# Fitting a nanobody to a Streptomyces helix-turn-helix protein

This site asks a binder to handle mixed chemistry. The target, a helix-turn-helix domain-containing protein from Streptomyces, presents helices and loops in which nonpolar side chains lie among charged groups, hydroxyls and exposed backbone. A binder has to cover the nonpolar surface without leaving the polar groups stripped of water and short of partners.

Target sequence, possibly one domain of the protein: MRDALERLHTQPEHPWTTETLAVATSVSRATLSRRFRSVLGQTPGAYVTQWRIDLASVRLRDTDEPVESISGAVGYGSPHAFSRAFGRVRGTTPDGRPPAPPAGRRSAPRPRWRR

Starting nanobody sequence: QVQLQESGGGLVQSGGSLRLSCAASRNSFSDYIMGWYRQAPGNQRELVASILNTGSAIYVDSVKGRFTISRDIAENTVYLQMNSLNPEDTAVYYCKGVEIDDDEGPDYWGKGTQVTVSS

Backbone model:
Amino acid sequence: MRDALERLHTQPEHPWTTETLAVATSVSRATLSRRFRSVLGQTPGAYVTQWRIDLASVRLRDTDEPVESISGAVGYGSPHAFSRAFGRVRGTTPDGRPPAPPAGRRSAPRPRWRR
Amino acid sequence: QVQLQESGGGLVQSGGSLRLSCAASRNSFSDYIMGWYRQAPGNQRELVASILNTGSAIYVDSVKGRFTISRDIAENTVYLQMNSLNPEDTAVYYCKGVEIDDDEGPDYWGKGTQVTVSS
Repeated sequence: MRDALERLHTQPEHPWTTETLAVATSVSRATLSRRFRSVLGQTPGAYVTQWRIDLASVRLRDTDEPVESISGAVGYGSPHAFSRAFGRVRGTTPDGRPPAPPAGRRSAPRPRWRR
Repeated sequence: QVQLQESGGGLVQSGGSLRLSCAASRNSFSDYIMGWYRQAPGNQRELVASILNTGSAIYVDSVKGRFTISRDIAENTVYLQMNSLNPEDTAVYYCKGVEIDDDEGPDYWGKGTQVTVSS
């Protein structure tokens, strides 16, 4: 459990899934999932997504970095995938920290913006 | 839905090299974590390598330094360059895709390609 959390907290850009994290920590996929559900109340995949978005949210608030740079640093190579994950975790688009325009289904990357 | 098709398998002598390809049938798989797995006779299917659309990759220890996973987002293709092959690498190799944020969602598997390494 502790080893899994340390890896994903320090290396959010790695291709983490329940399976790859289980392999990296030398535990079964089933054991890892059970521990995450019992201790954290969520799947390993859901936790990774939440952590990536929490880190991204802090950087969006505290820096002038472009959204594309922040999204890549937390493991998203696609602005579309990042925006979807952000919406699921935060309930807004990345630019919704100020009021955000509606995101289209296959929208182009959002313009640079800053709070 | 993603359909995956592996190619590039075959027979190679020990010490040789092969390059596997995995073509995706969708417009894009940039939202997917892609990976290569292998299954030798009598064994469970095991991870070989995995890659994000950012190029960030992870490898199991038995292939580090010998295998390289890469992807071409524009061509919807993932590659596995396999160097310094030995008979223990003999297996059916499978390509797998999982959406980056849907670990509980469906896994997409290819049909597999046979790699046979002779001594």

Residues are numbered sequentially along each chain, not by an antibody scheme. Every structure here is computed rather than measured, as is every verdict on whether a change helps, harms or maintains binding. All substitutions are in the binder, and each trial is built on and compared with the best design so far, called the incumbent.

## 1. S56->T + D101->G

With S56->T + D101->G, the design scores far below the start. In the starting binder, S56 of CDR2 hydrogen-bonds to the backbone of target E13. D101 of CDR3 hydrogen-bonds to target T49 and Y76 and forms a salt bridge with R88.

Glycine has no side chain to do that work, which plausibly contributes to the loss. However, the variant cannot be placed reliably on the target, and the two effects cannot be separated. The start remains the incumbent.

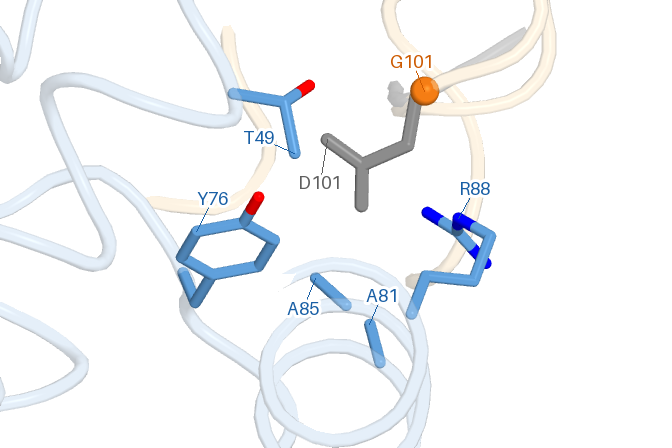
D101->G, with the variant laid onto the earlier design's pose, shows the old side chain in gray, the new residue in orange, and target T49, Y76 and R88 in blue. Throughout, dashed lines are the polar contacts of just the one model drawn; the text counts only contacts that most of the models share.

## 2. I100->R + D107->E

Computed binding goes down with I100->R + D107->E, both in CDR3. Binder I100 rests against target Y76. Arginine keeps that contact and bonds to the backbone of target G75, but brings its positive charge near target R52. Next door, binder D101 loses its hydrogen bonds to target T49 and Y76.

Position 107 only grazes target R29 with either acid, so repulsion and a disturbed D101 are the likelier costs. Neither substitution is kept.

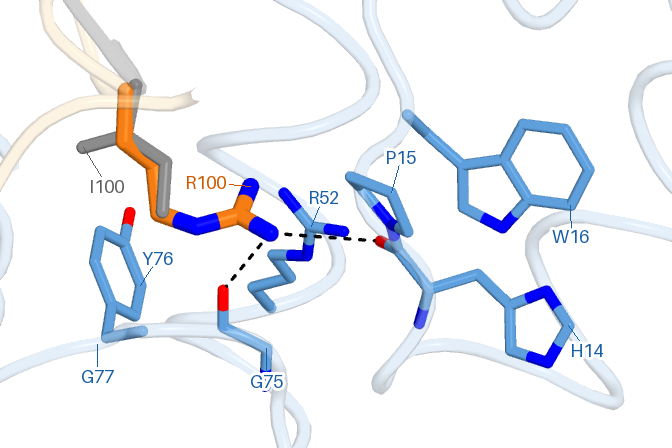
I100->R is shown with target R52, G75 and Y76.

## 3. E104->D

E104->D leaves computed binding about the same. The shorter CDR3 acid still touches target T43 but gives up the salt bridge to target R37. That bridge seems to contribute little, as is common for ion pairs that compete with water. The incumbent keeps E104.

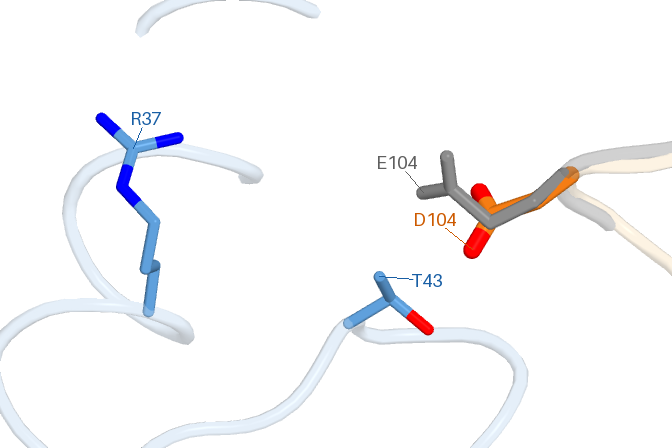
E104->D is shown beside target R37 and T43.

## 4. S50->G + D107->Y

The S50->G + D107->Y variant is expected to be a much weaker binder and is set aside. In the incumbent, S50 of CDR2 lies against target P15, while D107 has only marginal contact with target R29. Glycine might loosen the strand and tyrosine might need more room, but no dependable model of the complex emerges to support either explanation.

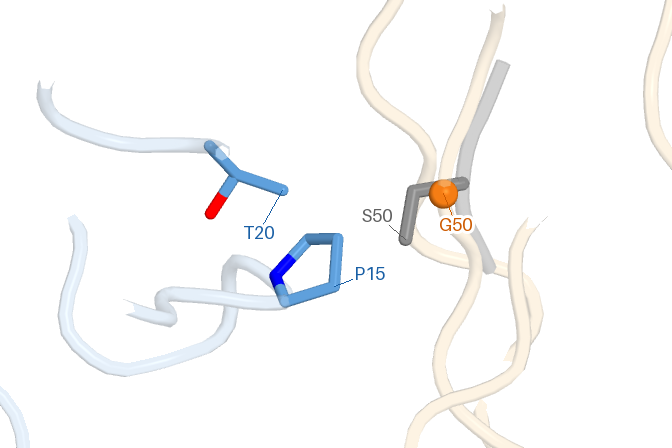
S50->G is shown with target P15 and T20.

## 5. D31->N + S56->N

D31->N + S56->N sends computed binding sharply down. Binder D31, in CDR1, hydrogen-bonds to target S78 and touches A81, while binder S56 bonds to the backbone of target E13. Asparagine removes the charge at the first position and adds bulk at the second. The variant's placement is too uncertain to show which matters, and the starting design stands.

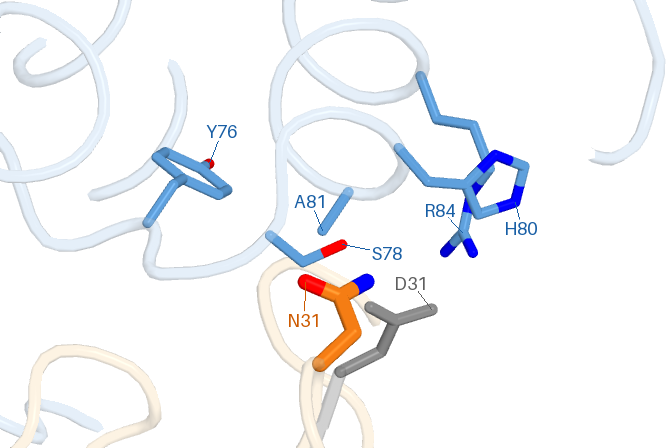
D31->N, with the variant laid onto the earlier design's pose, is shown near target S78, A81 and R84.

## 6. L52->N + I58->F

The CDR2 pair L52->N + I58->F scores above the incumbent. Leucine at 52 lies against target H14, P15 and G75. Asparagine keeps the P15 contact and hydrogen-bonds to the backbone of target E13 and G75, although binder S56 trades its own bond to E13 for simple contact. At 58, phenylalanine reaches beyond target P15 to V23 and A24.

An amide plausibly suits the exposed loop backbone, and a ring the nonpolar helix surface, but neither can be credited alone. Both enter the new incumbent.

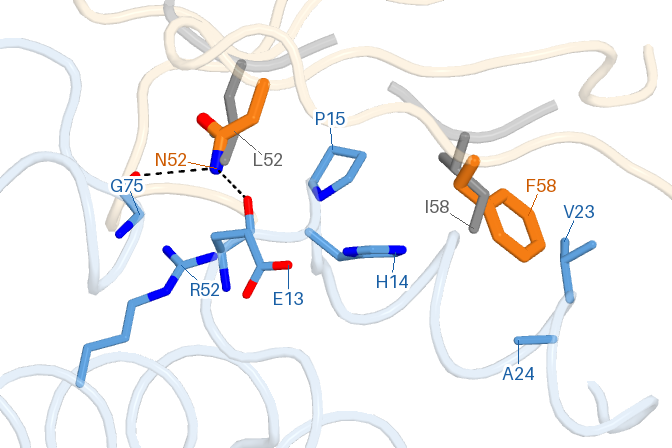
L52->N + I58->F is shown with target E13, P15, V23, A24 and G75.

## 7. D103->W

D103->W lowers computed binding. The CDR3 aspartate hydrogen-bonds to the side chain and backbone of target T18, and its own backbone bonds to target R29. Tryptophan exchanges these bonds for broad contact with target W16, T17, T18, P44, G45 and V48.

Binder D31 gains a salt bridge to target R84, but CDR2 loosens: S50 leaves target P15, N52 loses its bond to target G75, and T54 no longer touches that glycine. In this background the added surface apparently fails to repay the losses, so D103 stays.

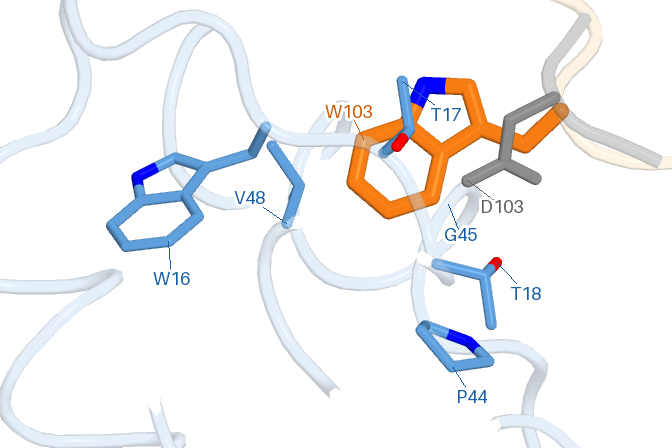
D103->W is shown among target W16, T17, T18, P44, G45 and V48.

## 8. I51->Y + D103->E

A design carrying I51->Y + D103->E scores below the incumbent and is dropped. Position 51, in CDR2, hardly meets target P15 before or after. Glutamate at 103 preserves the hydrogen bonds to target T18 but not the backbone bond to target R29, while binder D31 and E99 gain salt bridges to target R84. These contacts do not clearly explain the decline.

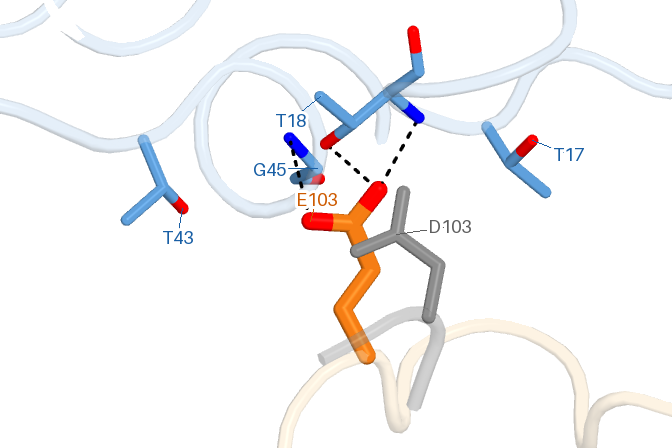
D103->E is shown with target T17, T18, T43 and G45.

## 9. T54->I

Computed binding goes up with T54->I. Threonine at this CDR2 position touches target G72, G75 and Y76, whereas isoleucine touches just the glycines. Glycine leaves its backbone open to close approach, and a nonpolar side chain may cover it without the cost of burying a hydroxyl.

That reading is tentative because other contacts shift too. Binder N52 and N53 lose bonds to the backbone of target G75 and G77, respectively, and binder D31 moves its bonding to the backbone of target G77 and S78. I54 is carried forward with N52 and F58.

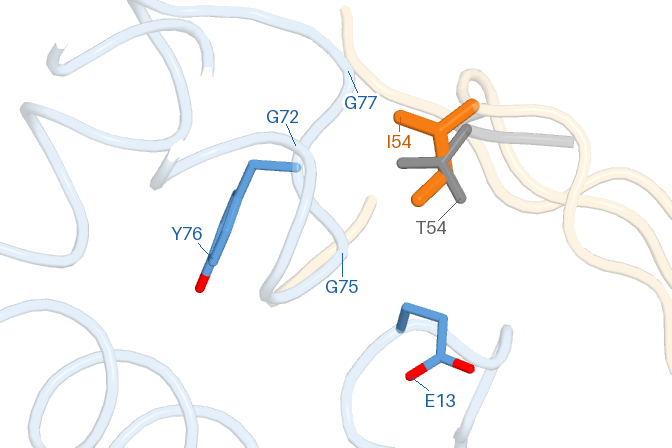
T54->I is shown with target G72, G75, Y76 and G77.

## 10. D103->W

Made on the incumbent that now carries I54, D103->W scores about level with it. Tryptophan again spreads over target W16, T17, T18, P44, G45 and V48, replacing the aspartate's hydrogen bonds to T18 and, here, a salt bridge to R29.

The CDR2 losses of trial 7 do not appear as new losses this time, which may explain the more even trade. The value of a substitution can depend on the rest of the binder. D103 is retained.

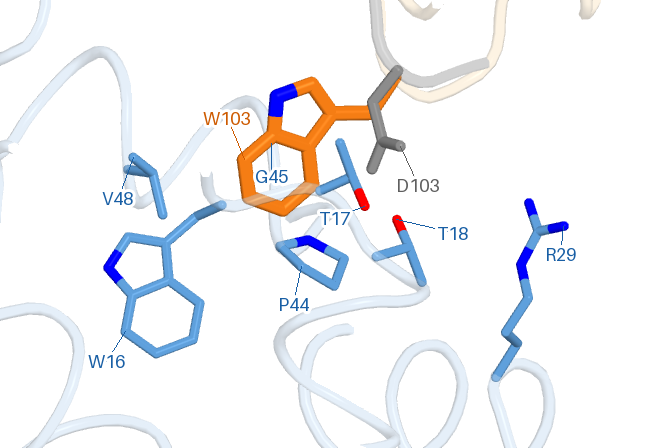
D103->W is shown with target W16, T18, R29, P44 and V48.

## 11. I51->T + I54->F

I51->T + I54->F is expected to give a far weaker binder. Position 51 stays at the fringe of target P15. Phenylalanine at 54 holds on to target G72 but loses G75, and binder D31 shifts from the backbone of target G77 and S78 to the side chains of S78 and R84.

A rigid ring may fit the glycine surface less well than isoleucine, or threonine at 51 may weaken the nanobody's own packing. The pair does not distinguish these, and neither is adopted.

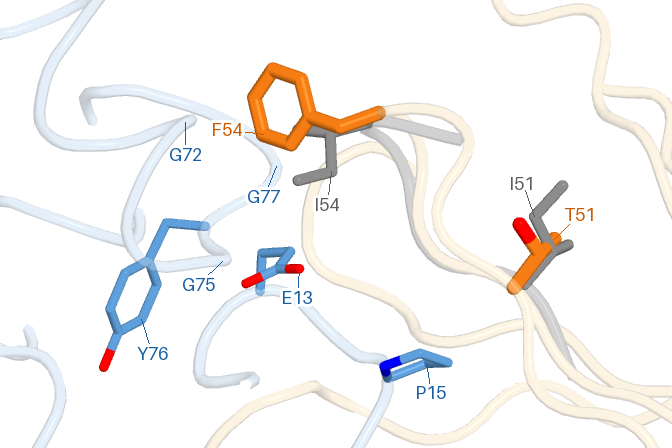
I51->T + I54->F is shown with target P15, G72 and G75.

## 12. S50->W + N52->Y

With S50->W + N52->Y, computed binding falls steeply. In the incumbent, both small CDR2 residues touch target P15, and N52 also bonds to the backbone of target E13. Large aromatics could crowd this close approach, although the variant yields no trustworthy bound arrangement to confirm it. The incumbent is unchanged.

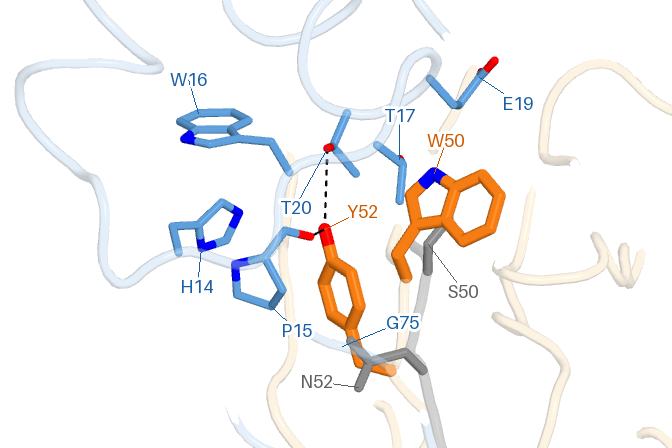
S50->W + N52->Y is shown near target H14, P15, T20 and G75.

## 13. N53->G + D103->W

The combination N53->G + D103->W scores above the incumbent. Asparagine at 53, in CDR2, lies against target G77, and glycine nearly withdraws from it. Tryptophan again trades polar bonds to target T18 and R29 for the broad patch that includes W16, P44 and V48. Binder L47 gains contact with target E19, and binder D31 moves its bonding from backbone to the side chain of target S78.

D103->W alone makes little difference to this same incumbent in trial 10, so the comparison points to N53->G, at least alongside W103. Glycine may let CDR2 settle while the tryptophan is seated. Both substitutions are carried forward.

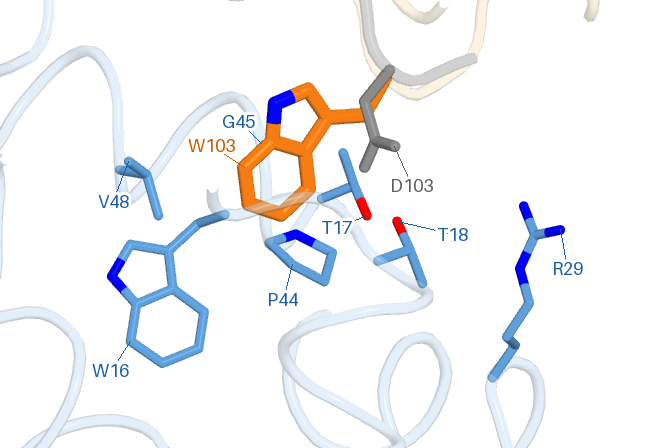
D103->W is shown with target W16, T17, T18, R29, P44, G45 and V48.

## 14. N52->Y

On its own, N52->Y takes computed binding far down. Asparagine bonds to the backbone of target E13. Tyrosine loses that bond, keeps contact with target P15, and extends along G75, Y76 and G77, bonding to the G77 backbone.

Meanwhile, binder I54 loses target G72 and G75, and binder L47 loses target V23. The ring appears to gain its contacts at other residues' expense, which may also bear on trial 12. N52 stays.

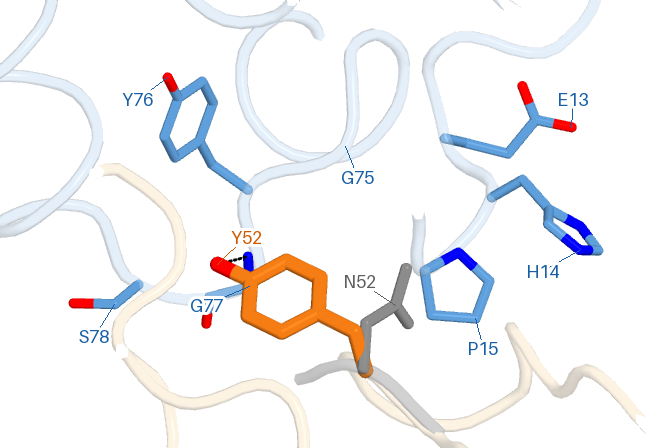
N52->Y is shown with target E13, P15, G75, Y76 and G77.

## 15. D101->S

The D101->S variant is expected to be a weaker binder. Aspartate hydrogen-bonds to target T49 and Y76 and pairs with R88, whereas the shorter, neutral serine only skims Y76, A85 and R88. A salt bridge gained between binder K96 and target E19 does not make up the difference. Consistent with trial 1, this position seems to need the carboxylate's reach and charge, and D101 is kept.

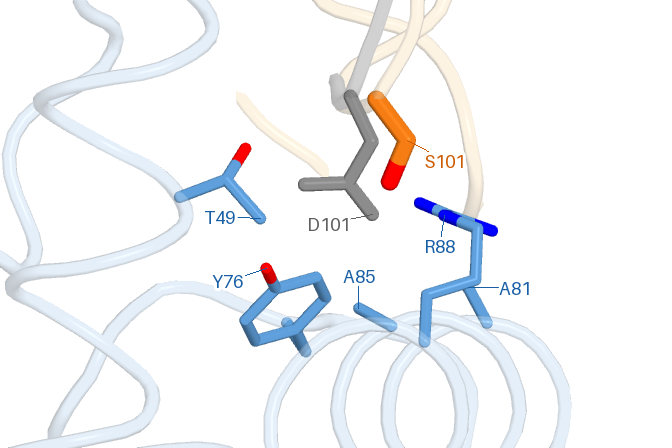
D101->S is shown with target T49, Y76, A85 and R88.

## 16. I33->L + I100->N

I33->L + I100->N scores far below the incumbent and is discarded. In CDR1, leucine at 33 touches target P15 and T17 just as isoleucine does. Asparagine at 100 gives up contact with target Y76 for a hydrogen bond to the backbone of target G75.

Arginine makes a bond to that backbone in trial 2, also in a lower-scoring design. This suggests a preference for a nonpolar residue at 100, though neither trial isolates the position.

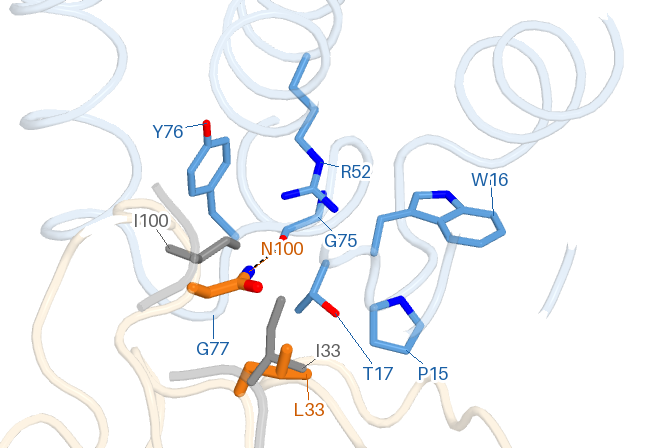
I33->L + I100->N is shown with target P15, T17, G75 and Y76.

## 17. D31->K

D31->K produces a large drop in computed binding. The CDR1 aspartate hydrogen-bonds to target S78, touches A81 and forms a salt bridge with R84. Lysine finds no lasting contact with the target. Its positive charge is probably unwelcome near target R84, and D31 is retained.

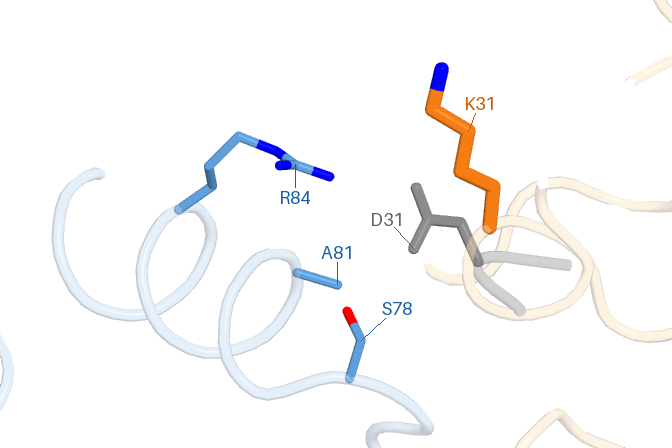
D31->K is shown with target S78, A81 and R84.

## The resulting design

The best design overall comes from trial 13 and carries L52->N + N53->G + T54->I + I58->F + D103->W. It scores far above the start, and its interface is predicted with confidence.

Final nanobody sequence: QVQLQESGGGLVQSGGSLRLSCAASRNSFSDYIMGWYRQAPGNQRELVASINGIGSAFYVDSVKGRFTISRDIAENTVYLQMNSLNPEDTAVYYCKGVEIDDWEGPDYWGKGTQVTVSS

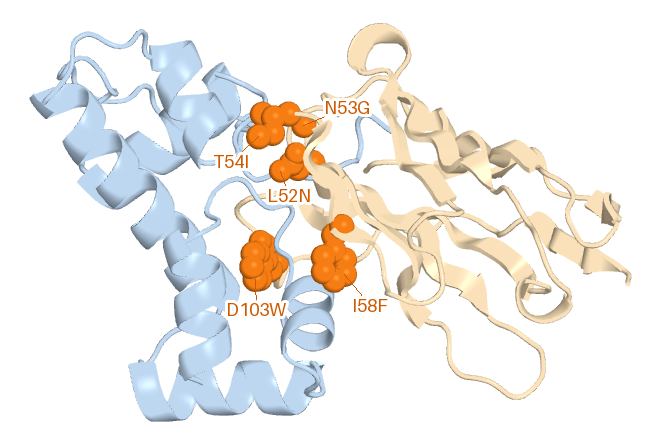
The whole final complex shows the target in pale blue and the binder in pale orange, with side chains that differ from the start as orange spheres.

## What this target wants from a binder

The predictions favor aspartates facing the target's arginines and nearby hydroxyls: binder D31 at target S78 and R84, and binder D101 at target T49, Y76 and R88. The salt bridge from binder 104 to target R37 appears dispensable.

In CDR2, they favor a compact polar N52 at the backbone of target E13 and a branched nonpolar I54 over target G72 and G75. Aromatic F58, tested only together with N52, covers target V23 and A24. In CDR3, W103 spans the patch around target W16, P44 and V48, but it comes out ahead only when paired with binder G53.

Nonpolar and aromatic residues complete the modelled interface. Binder I33 meets target P15 and T17, binder I100 meets target Y76, and the nanobody's framework Y37 and L47 lie along the helix bearing target E19.

The predictions argue against reversing the charge at binder position 31, removing the carboxylate at 101, or putting tyrosine at 52. Paired trials also counsel caution over polar or positive residues at 100, a ring at 54, and changes at 50, 51 or 56. A new contact is best weighed against what the rest of the interface gives up to allow it.